# Designing a minibinder against a Cardiobacterium DUF306 protein

The target is a DUF306 domain-containing protein from Cardiobacterium, and the sequence used here may be a single domain of it. Its binding site consists of a threonine-rich strand, nearby loops and a helix bearing both methionines and charged side chains.

Target sequence: MKKTSQTVGLMTALLLAACQSGASDALKITDDHGNSPQHGGEWILVAGQVKGKTLNVQDGKITLKQDKDAFTGISAINHYRVPVKIRGNTIEHPDEPPTTTLMAGPMEAMRLESDYLEAMRVVNNLKREGDQLTISGDGIELQFRPAR

Starting minibinder, 93 residues: SAWSRLEPPPPNAMILAIYGNRVKLAANFADPEAIEELRELLRDAYPDRVEELEDEDGDPHRGTFTVDLPDQDAINEFSARMRLFRAKVVARQ

Co-folded model of the target and the binder:
Amino acid sequence: MKKTSQTVGLMTALLLAACQSGASDALKITDDHGNSPQHGGEWILVAGQVKGKTLNVQDGKITLKQDKDAFTGISAINHYRVPVKIRGNTIEHPDEPPTTTLMAGPMEAMRLESDYLEAMRVVNNLKREGDQLTISGDGIELQFRPAR
Amino acid sequence: SAWSRLEPPPPNAMILAIYGNRVKLAANFADPEAIEELRELLRDAYPDRVEELEDEDGDPHRGTFTVDLPDQDAINEFSARMRLFRAKVVARQ
């Protein structure tokens, strides 16, 4: 049910015992011990390098959550969905296209959003170490921390 | 085909799907004249590169288009133009 979102179940002891069902559960990013994140699976981008360019992450808030078949979130301005299949630490990109909404914002936020979304279409590796999630590949390195 | 129809956007929104050098744009506007304006904008700006897809329900508030765009710079330019178009439509409502 849509109203039983991770936000309702955030950080409670029952959340840890709750059945991870539906679209986001089977594909949640876990640490090396299989633990789900405390924050309900949402991450915030705190640093990035995209083929030699440093992302100005202060120009907009970028979030990432793993749903069943996709990464979703806010890419500074717009909502986005990047279909993925995760096998261990490998990110595979199925034929389904990534999608975004098309709201306007400040020029610097639009540039950050464009660079982030371009990177997310080609990344191929992820690794979680405690409260740090690194998504990388093809000259890209993106570092996330849990949303609060 | 991988080009199945997108879920309709919420009112006064557009969704862009990116397939390499082709994009799919789905629009939903409360004002159906905005769809006609969008259609004409796309036809004028991207001659011979735009195709309108049939709406399943024939709803005049919705429009779905594919556009062939040669590179990432063109995709970025297309996206910016669409954001500006939406902003103009929303501001006059």

All structures here are computed, and every binding outcome is a prediction drawn from a modeled interface, with nothing measured.

At the start, the binder's first strand pairs with the target's backbone from Pro98 to Leu102, while its second helix meets the target's helix and an adjoining loop. Each round makes one or two substitutions in the working design, meaning the best variant so far.

## Round 1: isoleucine 15 to leucine

Binder Ile15, on the first strand, only grazes target Thr99, Thr100 and Thr101. What happens when it becomes leucine?

Computed binding goes down, and isoleucine stays. Leu15 does rest against target Thr101, so the cost may lie in leucine's weaker preference for strands.

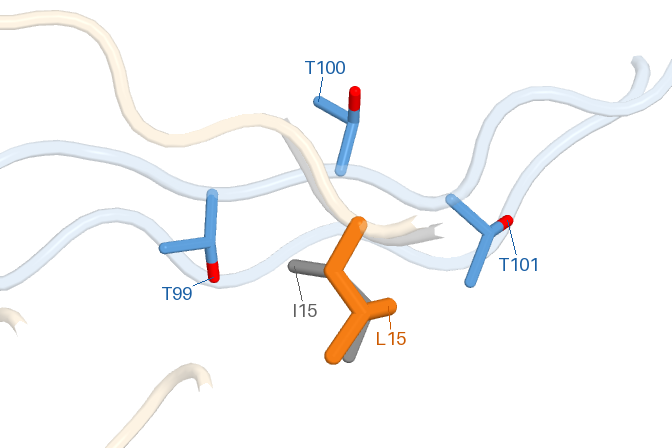
Isoleucine 15 (gray) to leucine (orange), with target Thr99, Thr100 and Thr101 in blue. In every panel, a dashed line is a polar contact in that particular model; the text counts only contacts that most of the models share.

## Round 2: tyrosine 19 to tryptophan

Further along that strand, binder Tyr19 lies against target Pro97. Does tryptophan's larger ring make a difference?

Computed binding holds about level, so tyrosine remains. Trp19 meets the same proline, suggesting that either aromatic ring covers this small surface adequately.

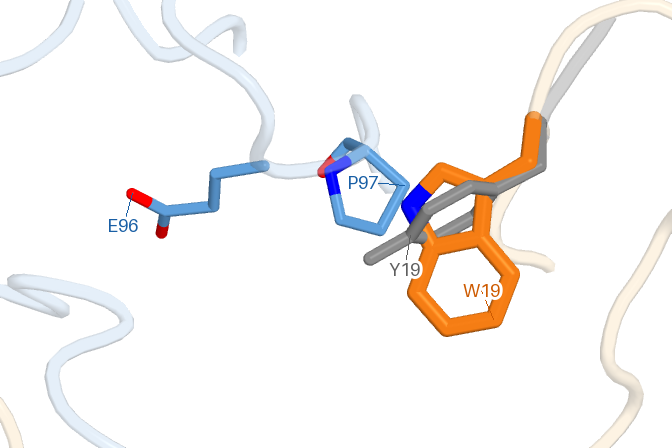
Tyrosine 19 to tryptophan near target Glu96 and Pro97, with the old binder overlaid on the new pose.

## Round 3: isoleucine 18 to leucine, leucine 25 to tyrosine

Binder Ile18 shares a backbone hydrogen bond with target Pro98, and Leu25, on the binder's second strand, brushes target Leu102. How do leucine at 18 and tyrosine at 25 fare?

Computed binding goes down steeply, and both are discarded. The variant cannot be placed reliably on the target. Either substitution might disturb the packing that positions the first strand.

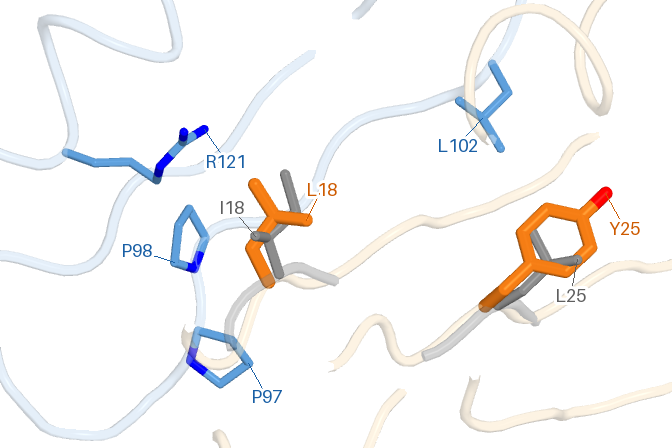
Isoleucine 18 to leucine and leucine 25 to tyrosine, overlaid on the earlier pose beside target Pro97, Pro98, Leu102 and Arg121.

## Round 4: glutamine 72 to arginine, arginine 86 to tyrosine

On the binder's second helix, Gln72 touches target Glu118 and hydrogen-bonds to target Arg121, while Arg86 skims target Leu102 and Met103. What follows from arginine at 72 and tyrosine at 86?

The pair sends computed binding far down and is dropped. The binder shifts, with Tyr86 against target Met103 and Arg72 near target Arg121. Repulsion between the arginines is plausible, though Tyr86 may contribute.

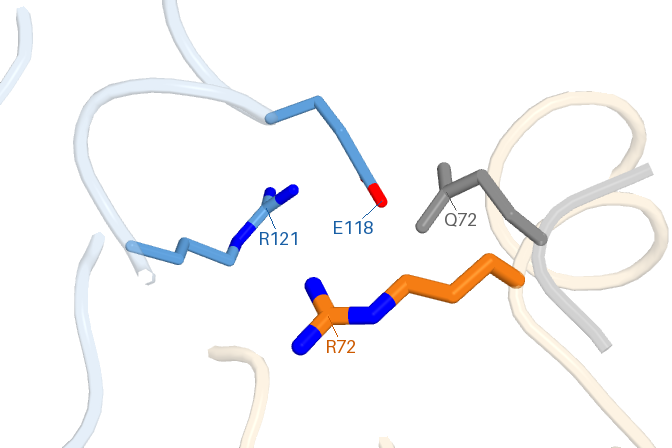
Glutamine 72 to arginine, with target Glu118 and Arg121.

## Round 5: arginine 49 to glutamine, alanine 80 to methionine

Neither Arg49, in a binder loop, nor Ala80, on its second helix, keeps contact with the target. What do glutamine and methionine do in their places?

Computed binding goes up, and both enter the working design. Met80 reaches target Met110, while Gln49 has no lasting contact. The binder also resettles, bringing its Leu6 against target Leu10. A long, flexible side chain covering a hydrophobic patch is the likeliest explanation, but Met80 is not tested alone.

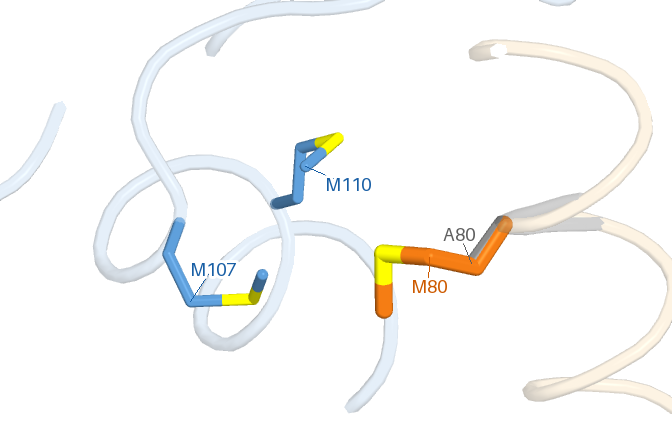
Alanine 80 to methionine near target Met107 and Met110, with the old binder overlaid on the new pose.

## Round 6: proline 10 to tryptophan, arginine 83 to isoleucine

Binder loop residue Pro10 grazes target Thr12. Arg83, on the second helix, lies along target Leu102, Met103 and Ala104 and forms a salt bridge with Glu113. What if they become tryptophan and isoleucine?

Computed binding goes down sharply, so neither is kept. Ile83 touches Leu102 and Ala104 but loses Met103 and the salt bridge, a probable cost. Trp10 finds no stable partner, and the binder moves, separating its Leu6 from target Leu10.

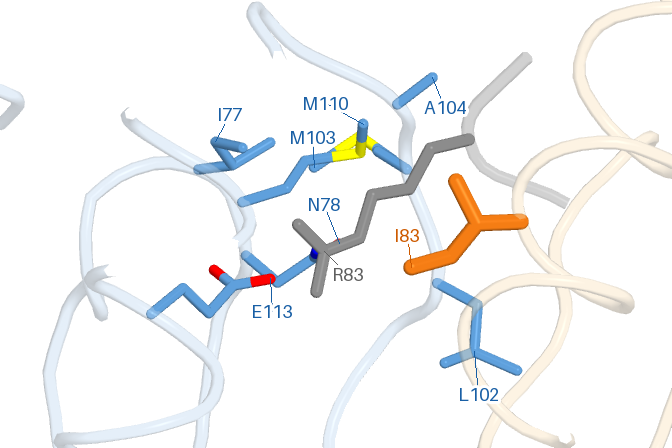
Arginine 83 to isoleucine, with target residues including Leu102, Ala104 and Glu113.

## Round 7: alanine 13 to isoleucine, glutamate 56 to aspartate

Binder Ala13, on the first strand, and Glu56, in a loop, lack regular target contacts. Does changing them to isoleucine and aspartate matter?

Computed binding goes a long way down, and the pair is set aside. No dependable bound arrangement emerges, so contacts cannot explain the result.

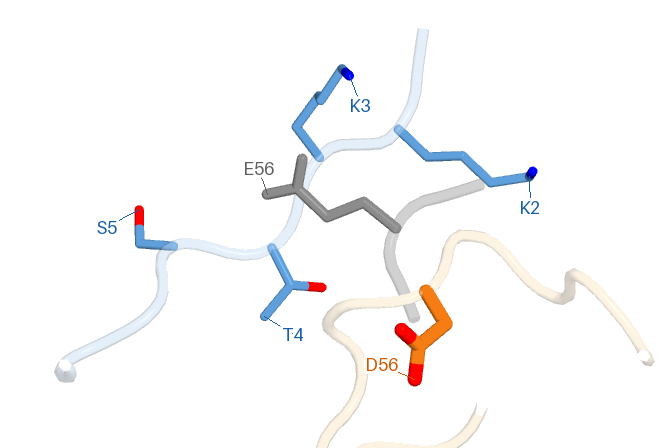
Glutamate 56 to aspartate, overlaid on the earlier pose beside target Lys2, Lys3, Thr4 and Ser5.

## Round 8: serine 4 to glutamine

Ser4, in the binder's opening loop, has no consistent target partner. What does the longer glutamine do?

Computed binding is essentially unchanged, and serine stays. Gln4 finds no partner either. The binder shifts and its Leu6 leaves target Leu10, suggesting that this contact is worth little.

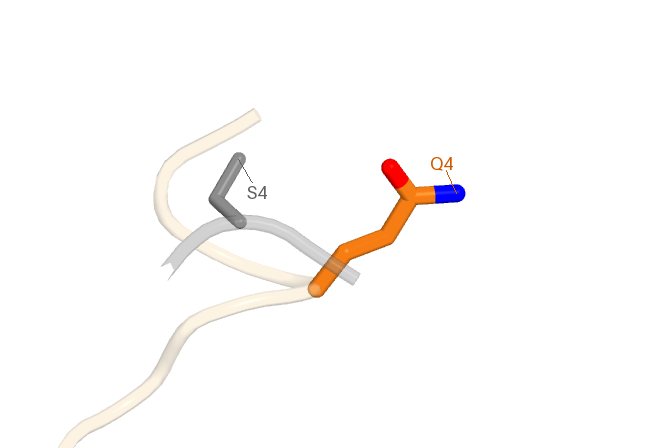
Serine 4 to glutamine, with the old binder overlaid on the new pose and no target residue close enough to draw.

## Round 9: arginine 5 to histidine

Next door, binder Arg5 also lacks a lasting target contact. How does the mostly neutral histidine compare?

It leaves computed binding about where it was and is not adopted. His5 stays unengaged, so the charge here seems unimportant. The pose moves, again parting binder Leu6 from target Leu10.

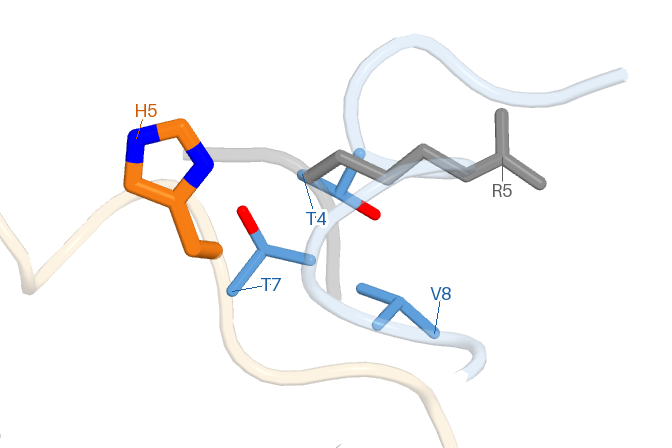
Arginine 5 to histidine near target Thr4, Thr7 and Val8, with the old binder overlaid on the new pose.

## Round 10: proline 10 to isoleucine, arginine 83 to valine

Binder Pro10 lightly touches target Thr12, while Arg83 spans target Leu102 to Ala104 and pairs with Glu113. What comes of isoleucine at 10 and valine at 83?

Down goes computed binding, by a wide margin, and both are rejected. Val83 retains the packing without the salt bridge, and Ile10 has no regular contact. In the altered pose, binder Arg5 approaches the like charge of target Arg81, and binder Leu6 trades target Leu10 for Thr99. The missing bridge is again a suspect, but so is losing the rigid proline.

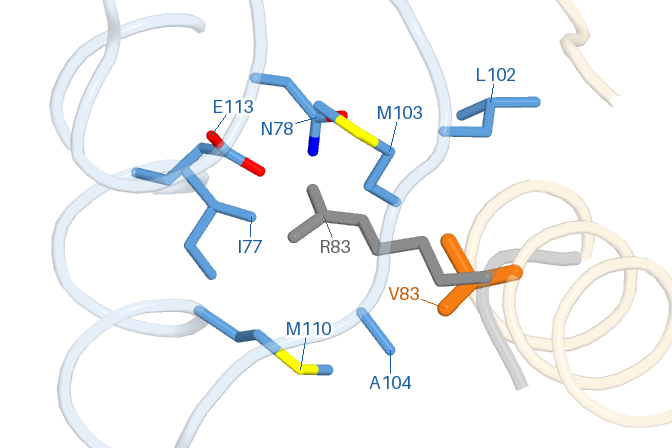
Arginine 83 to valine, with target residues including Leu102, Met103, Ala104 and Glu113.

## Round 11: isoleucine 15 to proline, leucine 84 to phenylalanine

In the working design, Ile15 now rests against target Met11, Thr12 and Leu15. Binder Leu84, on the second helix, has no persistent contact. How do proline at 15 and phenylalanine at 84 perform?

Computed binding goes down heavily, and neither is retained. The binder's placement becomes uncertain. Proline lacks a backbone amide hydrogen and may distort the pairing strand, although phenylalanine could also crowd the fold.

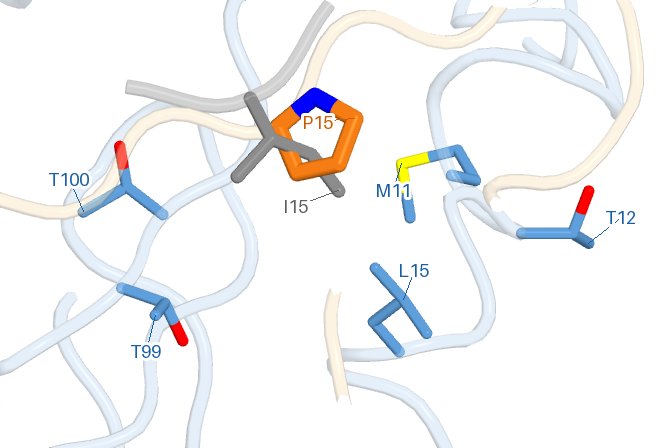
Isoleucine 15 to proline, with target Met11, Thr12, Leu15, Thr99 and Thr100.

## Round 12: arginine 5 to leucine, glutamate 56 to aspartate

Binder loop residues Arg5 and Glu56 have no steady hold on the target. What happens with leucine and aspartate?

Computed binding hardly moves, and the working design stands. Neither new residue engages, and a shift costs binder Leu6 and Ile18 their packing against target Leu10 and Arg121, respectively. Since Asp56 is tolerated here, Ile13 becomes the likelier cause of the loss in round 7.

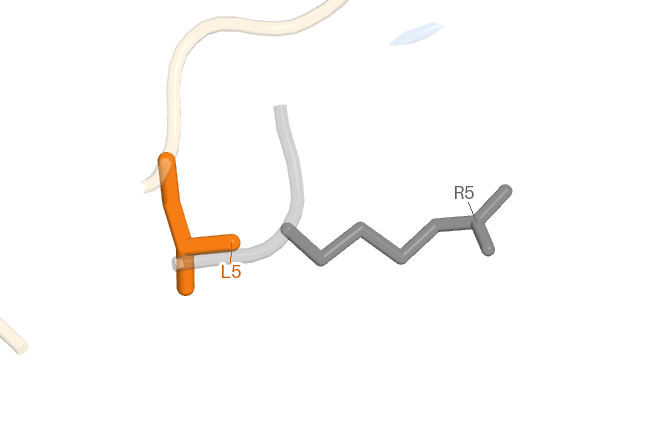
Arginine 5 to leucine, with the old binder overlaid on the new pose and no target residue within drawing range.

## Round 13: serine 4 to histidine

Binder Ser4 remains without a regular partner. Does a histidine ring change anything?

Computed binding stays roughly flat, so histidine is passed over. His4 makes no durable contact, which probably explains the indifference, and binder Leu6 slips off target Leu10 as the pose changes.

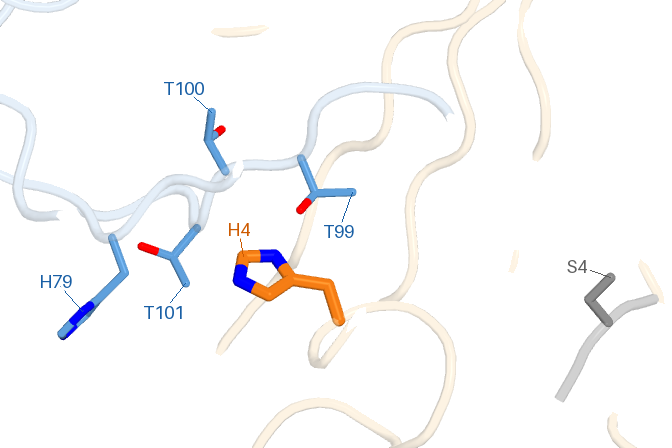
Serine 4 to histidine near target His79 and Thr99 to Thr101, with the old binder overlaid on the new pose.

## Round 14: serine 4 to isoleucine

What if the same unengaged binder serine becomes a hydrophobic isoleucine?

Again computed binding is about the same, and serine remains. Ile4 finds no firm contact. In the shifted pose, binder Asn76 gains a hydrogen bond to target Ser114, while binder Leu6 loses target Leu10. Position 4 appears to accept varied chemistry.

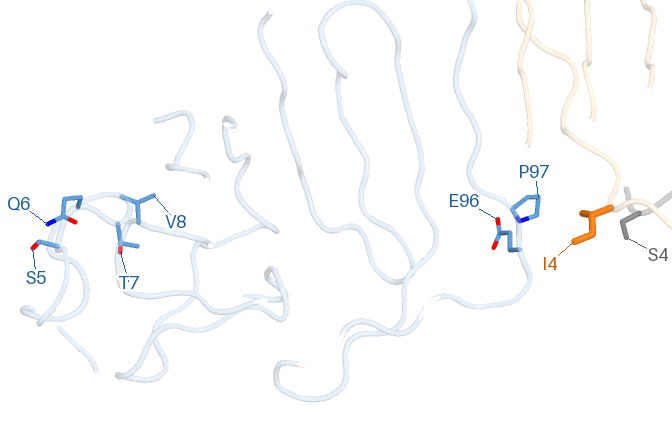
Serine 4 to isoleucine, with target Ser5 to Val8, Glu96 and Pro97.

## Round 15: proline 11 to asparagine, leucine 16 to tyrosine

Binder loop residue Pro11 has no stable contact. Leu16, on the first strand, shares a backbone hydrogen bond with target Thr100 and nestles against Thr100 and Leu102. How do asparagine at 11 and tyrosine at 16 fare?

They take computed binding far down and are discarded. Asn11 is unengaged, and Tyr16 keeps the hydrogen bond and Leu102 but stops packing against Thr100. As the binder moves, its Ile18 loses both the backbone bond to target Pro98 and contact with Arg121, and its Leu6 leaves target Leu10. The bulky ring may pry the strands apart, though removing proline could also matter.

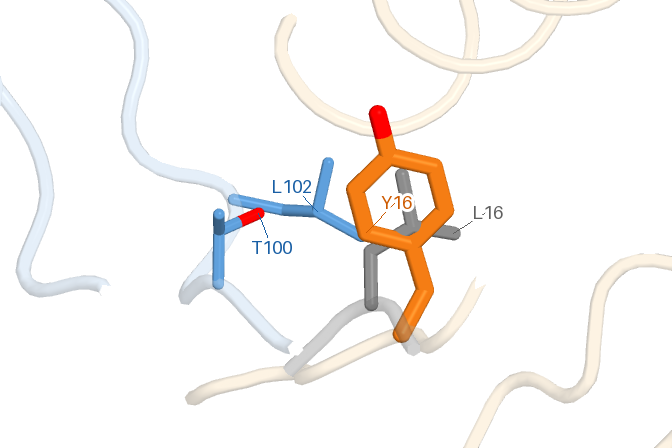
Leucine 16 to tyrosine, with target Thr100 and Leu102.

## Round 16: alanine 2 to arginine, arginine 5 to serine

In the binder's opening loop, Ala2 brushes target Ser5 and Thr7, while Arg5 has no fixed partner. What do arginine at 2 and serine at 5 bring?

Computed binding shows no real change, and neither is carried forward. Arg2 hydrogen-bonds to the backbone of target Asp95 and lies against Asp95 and Glu96, while binder Ser5 stays free. Exposed contacts from a flexible end may barely repay the cost of holding it still.

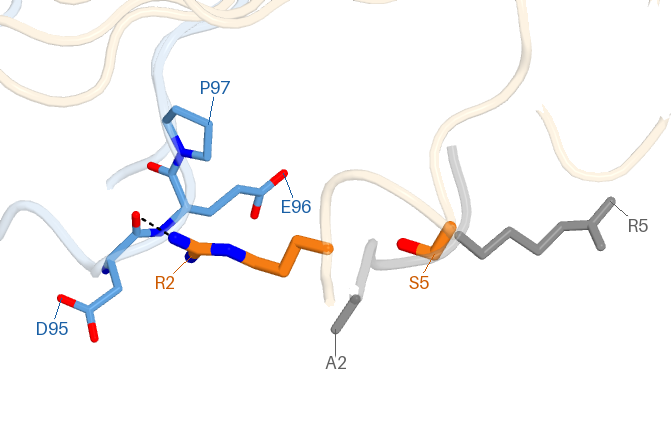
Alanine 2 to arginine and arginine 5 to serine, with target Asp95 to Pro97 and the old binder overlaid on the new pose.

## Round 17: arginine 83 to lysine

Binder Arg83 contacts target Leu102, Met103 and Ala104 and bridges to Glu113. How does lysine compare?

Computed binding goes up, and Lys83 joins the working design. It preserves those contacts, salt bridge included, and also touches target Met110 as the binder adjusts. Its slimmer tip probably fits the hydrophobic surroundings better while still delivering a positive charge.

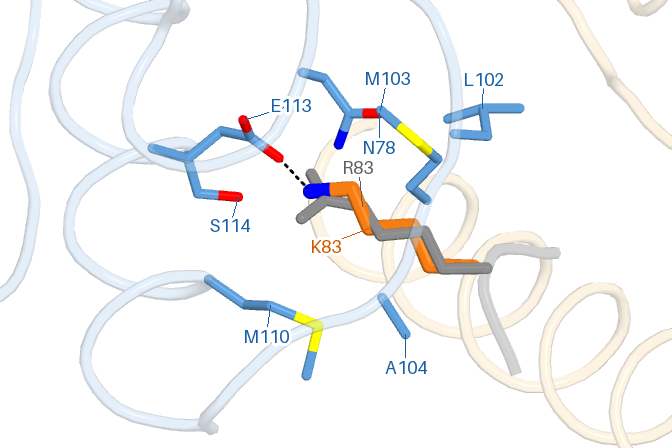
Arginine 83 to lysine, with target residues including Leu102, Met110 and Glu113.

## Round 18: asparagine 76 to histidine, lysine 83 to methionine

On the binder's second helix, Asn76 touches target Ser114 and hydrogen-bonds to Glu118. Binder Lys83 meets target Leu102 to Ala104, Met110 and Glu113. What results from histidine at 76 and methionine at 83?

With this pair computed binding goes down, so the working design stands. His76 contacts and hydrogen-bonds to Ser114 but gives up Glu118. Met83 keeps the hydrophobic contacts without the salt bridge. Losing either glutamate interaction could account for the decline.

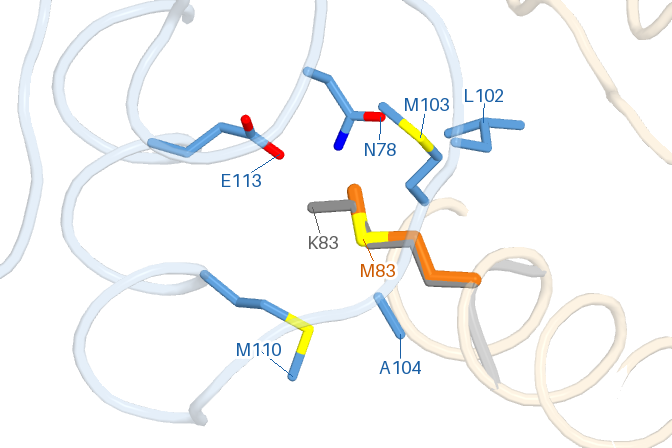
Lysine 83 to methionine near target Leu102, Met110 and Glu113, with the old binder overlaid on the new pose.

## What this target wants from a binder

The best design overall comes from round 17 and combines arginine 49 to glutamine, alanine 80 to methionine and arginine 83 to lysine. Its computed binding is far above that of the start, and its interface is predicted with confidence.

Final sequence: SAWSRLEPPPPNAMILAIYGNRVKLAANFADPEAIEELRELLRDAYPDQVEELEDEDGDPHRGTFTVDLPDQDAINEFSMRMKLFRAKVVARQ

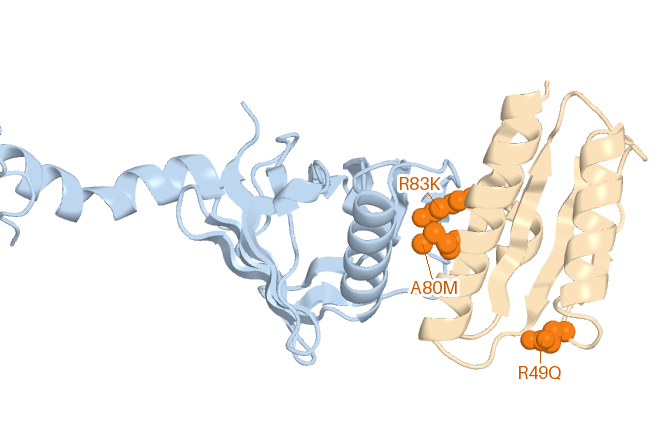
The final complex, with the target pale blue, the binder pale orange and side chains that differ from the start as orange spheres.

The predictions favor an intact first strand, with binder Met14, Leu16 and Ile18 making backbone hydrogen bonds to target Leu102, Thr100 and Pro98. Binder Ala17 and an aromatic residue at 19 cover target Pro97, and isoleucine is preferred to leucine at binder position 15.

On the second helix, they favor a long, positive side chain at 83, lysine over arginine, to cross the hydrophobic patch and reach target Glu113. Methionine at 80 lies against target Met107 and Met110, although its benefit is seen only alongside Gln49. The binder's neutral polar Gln72 and Asn76 meet target Glu118. Binder Asp73 sits near that same negative charge, a possible repulsion left untested.

The substitutions tried at binder positions 2, 4 and 5 make little predicted difference. The changes to avoid, each inferred from paired substitutions, are proline in the pairing strand, extra bulk at 13 or 16, leucine at 18 together with tyrosine at 25, a positive charge beside target Arg121, and an uncharged residue at 83.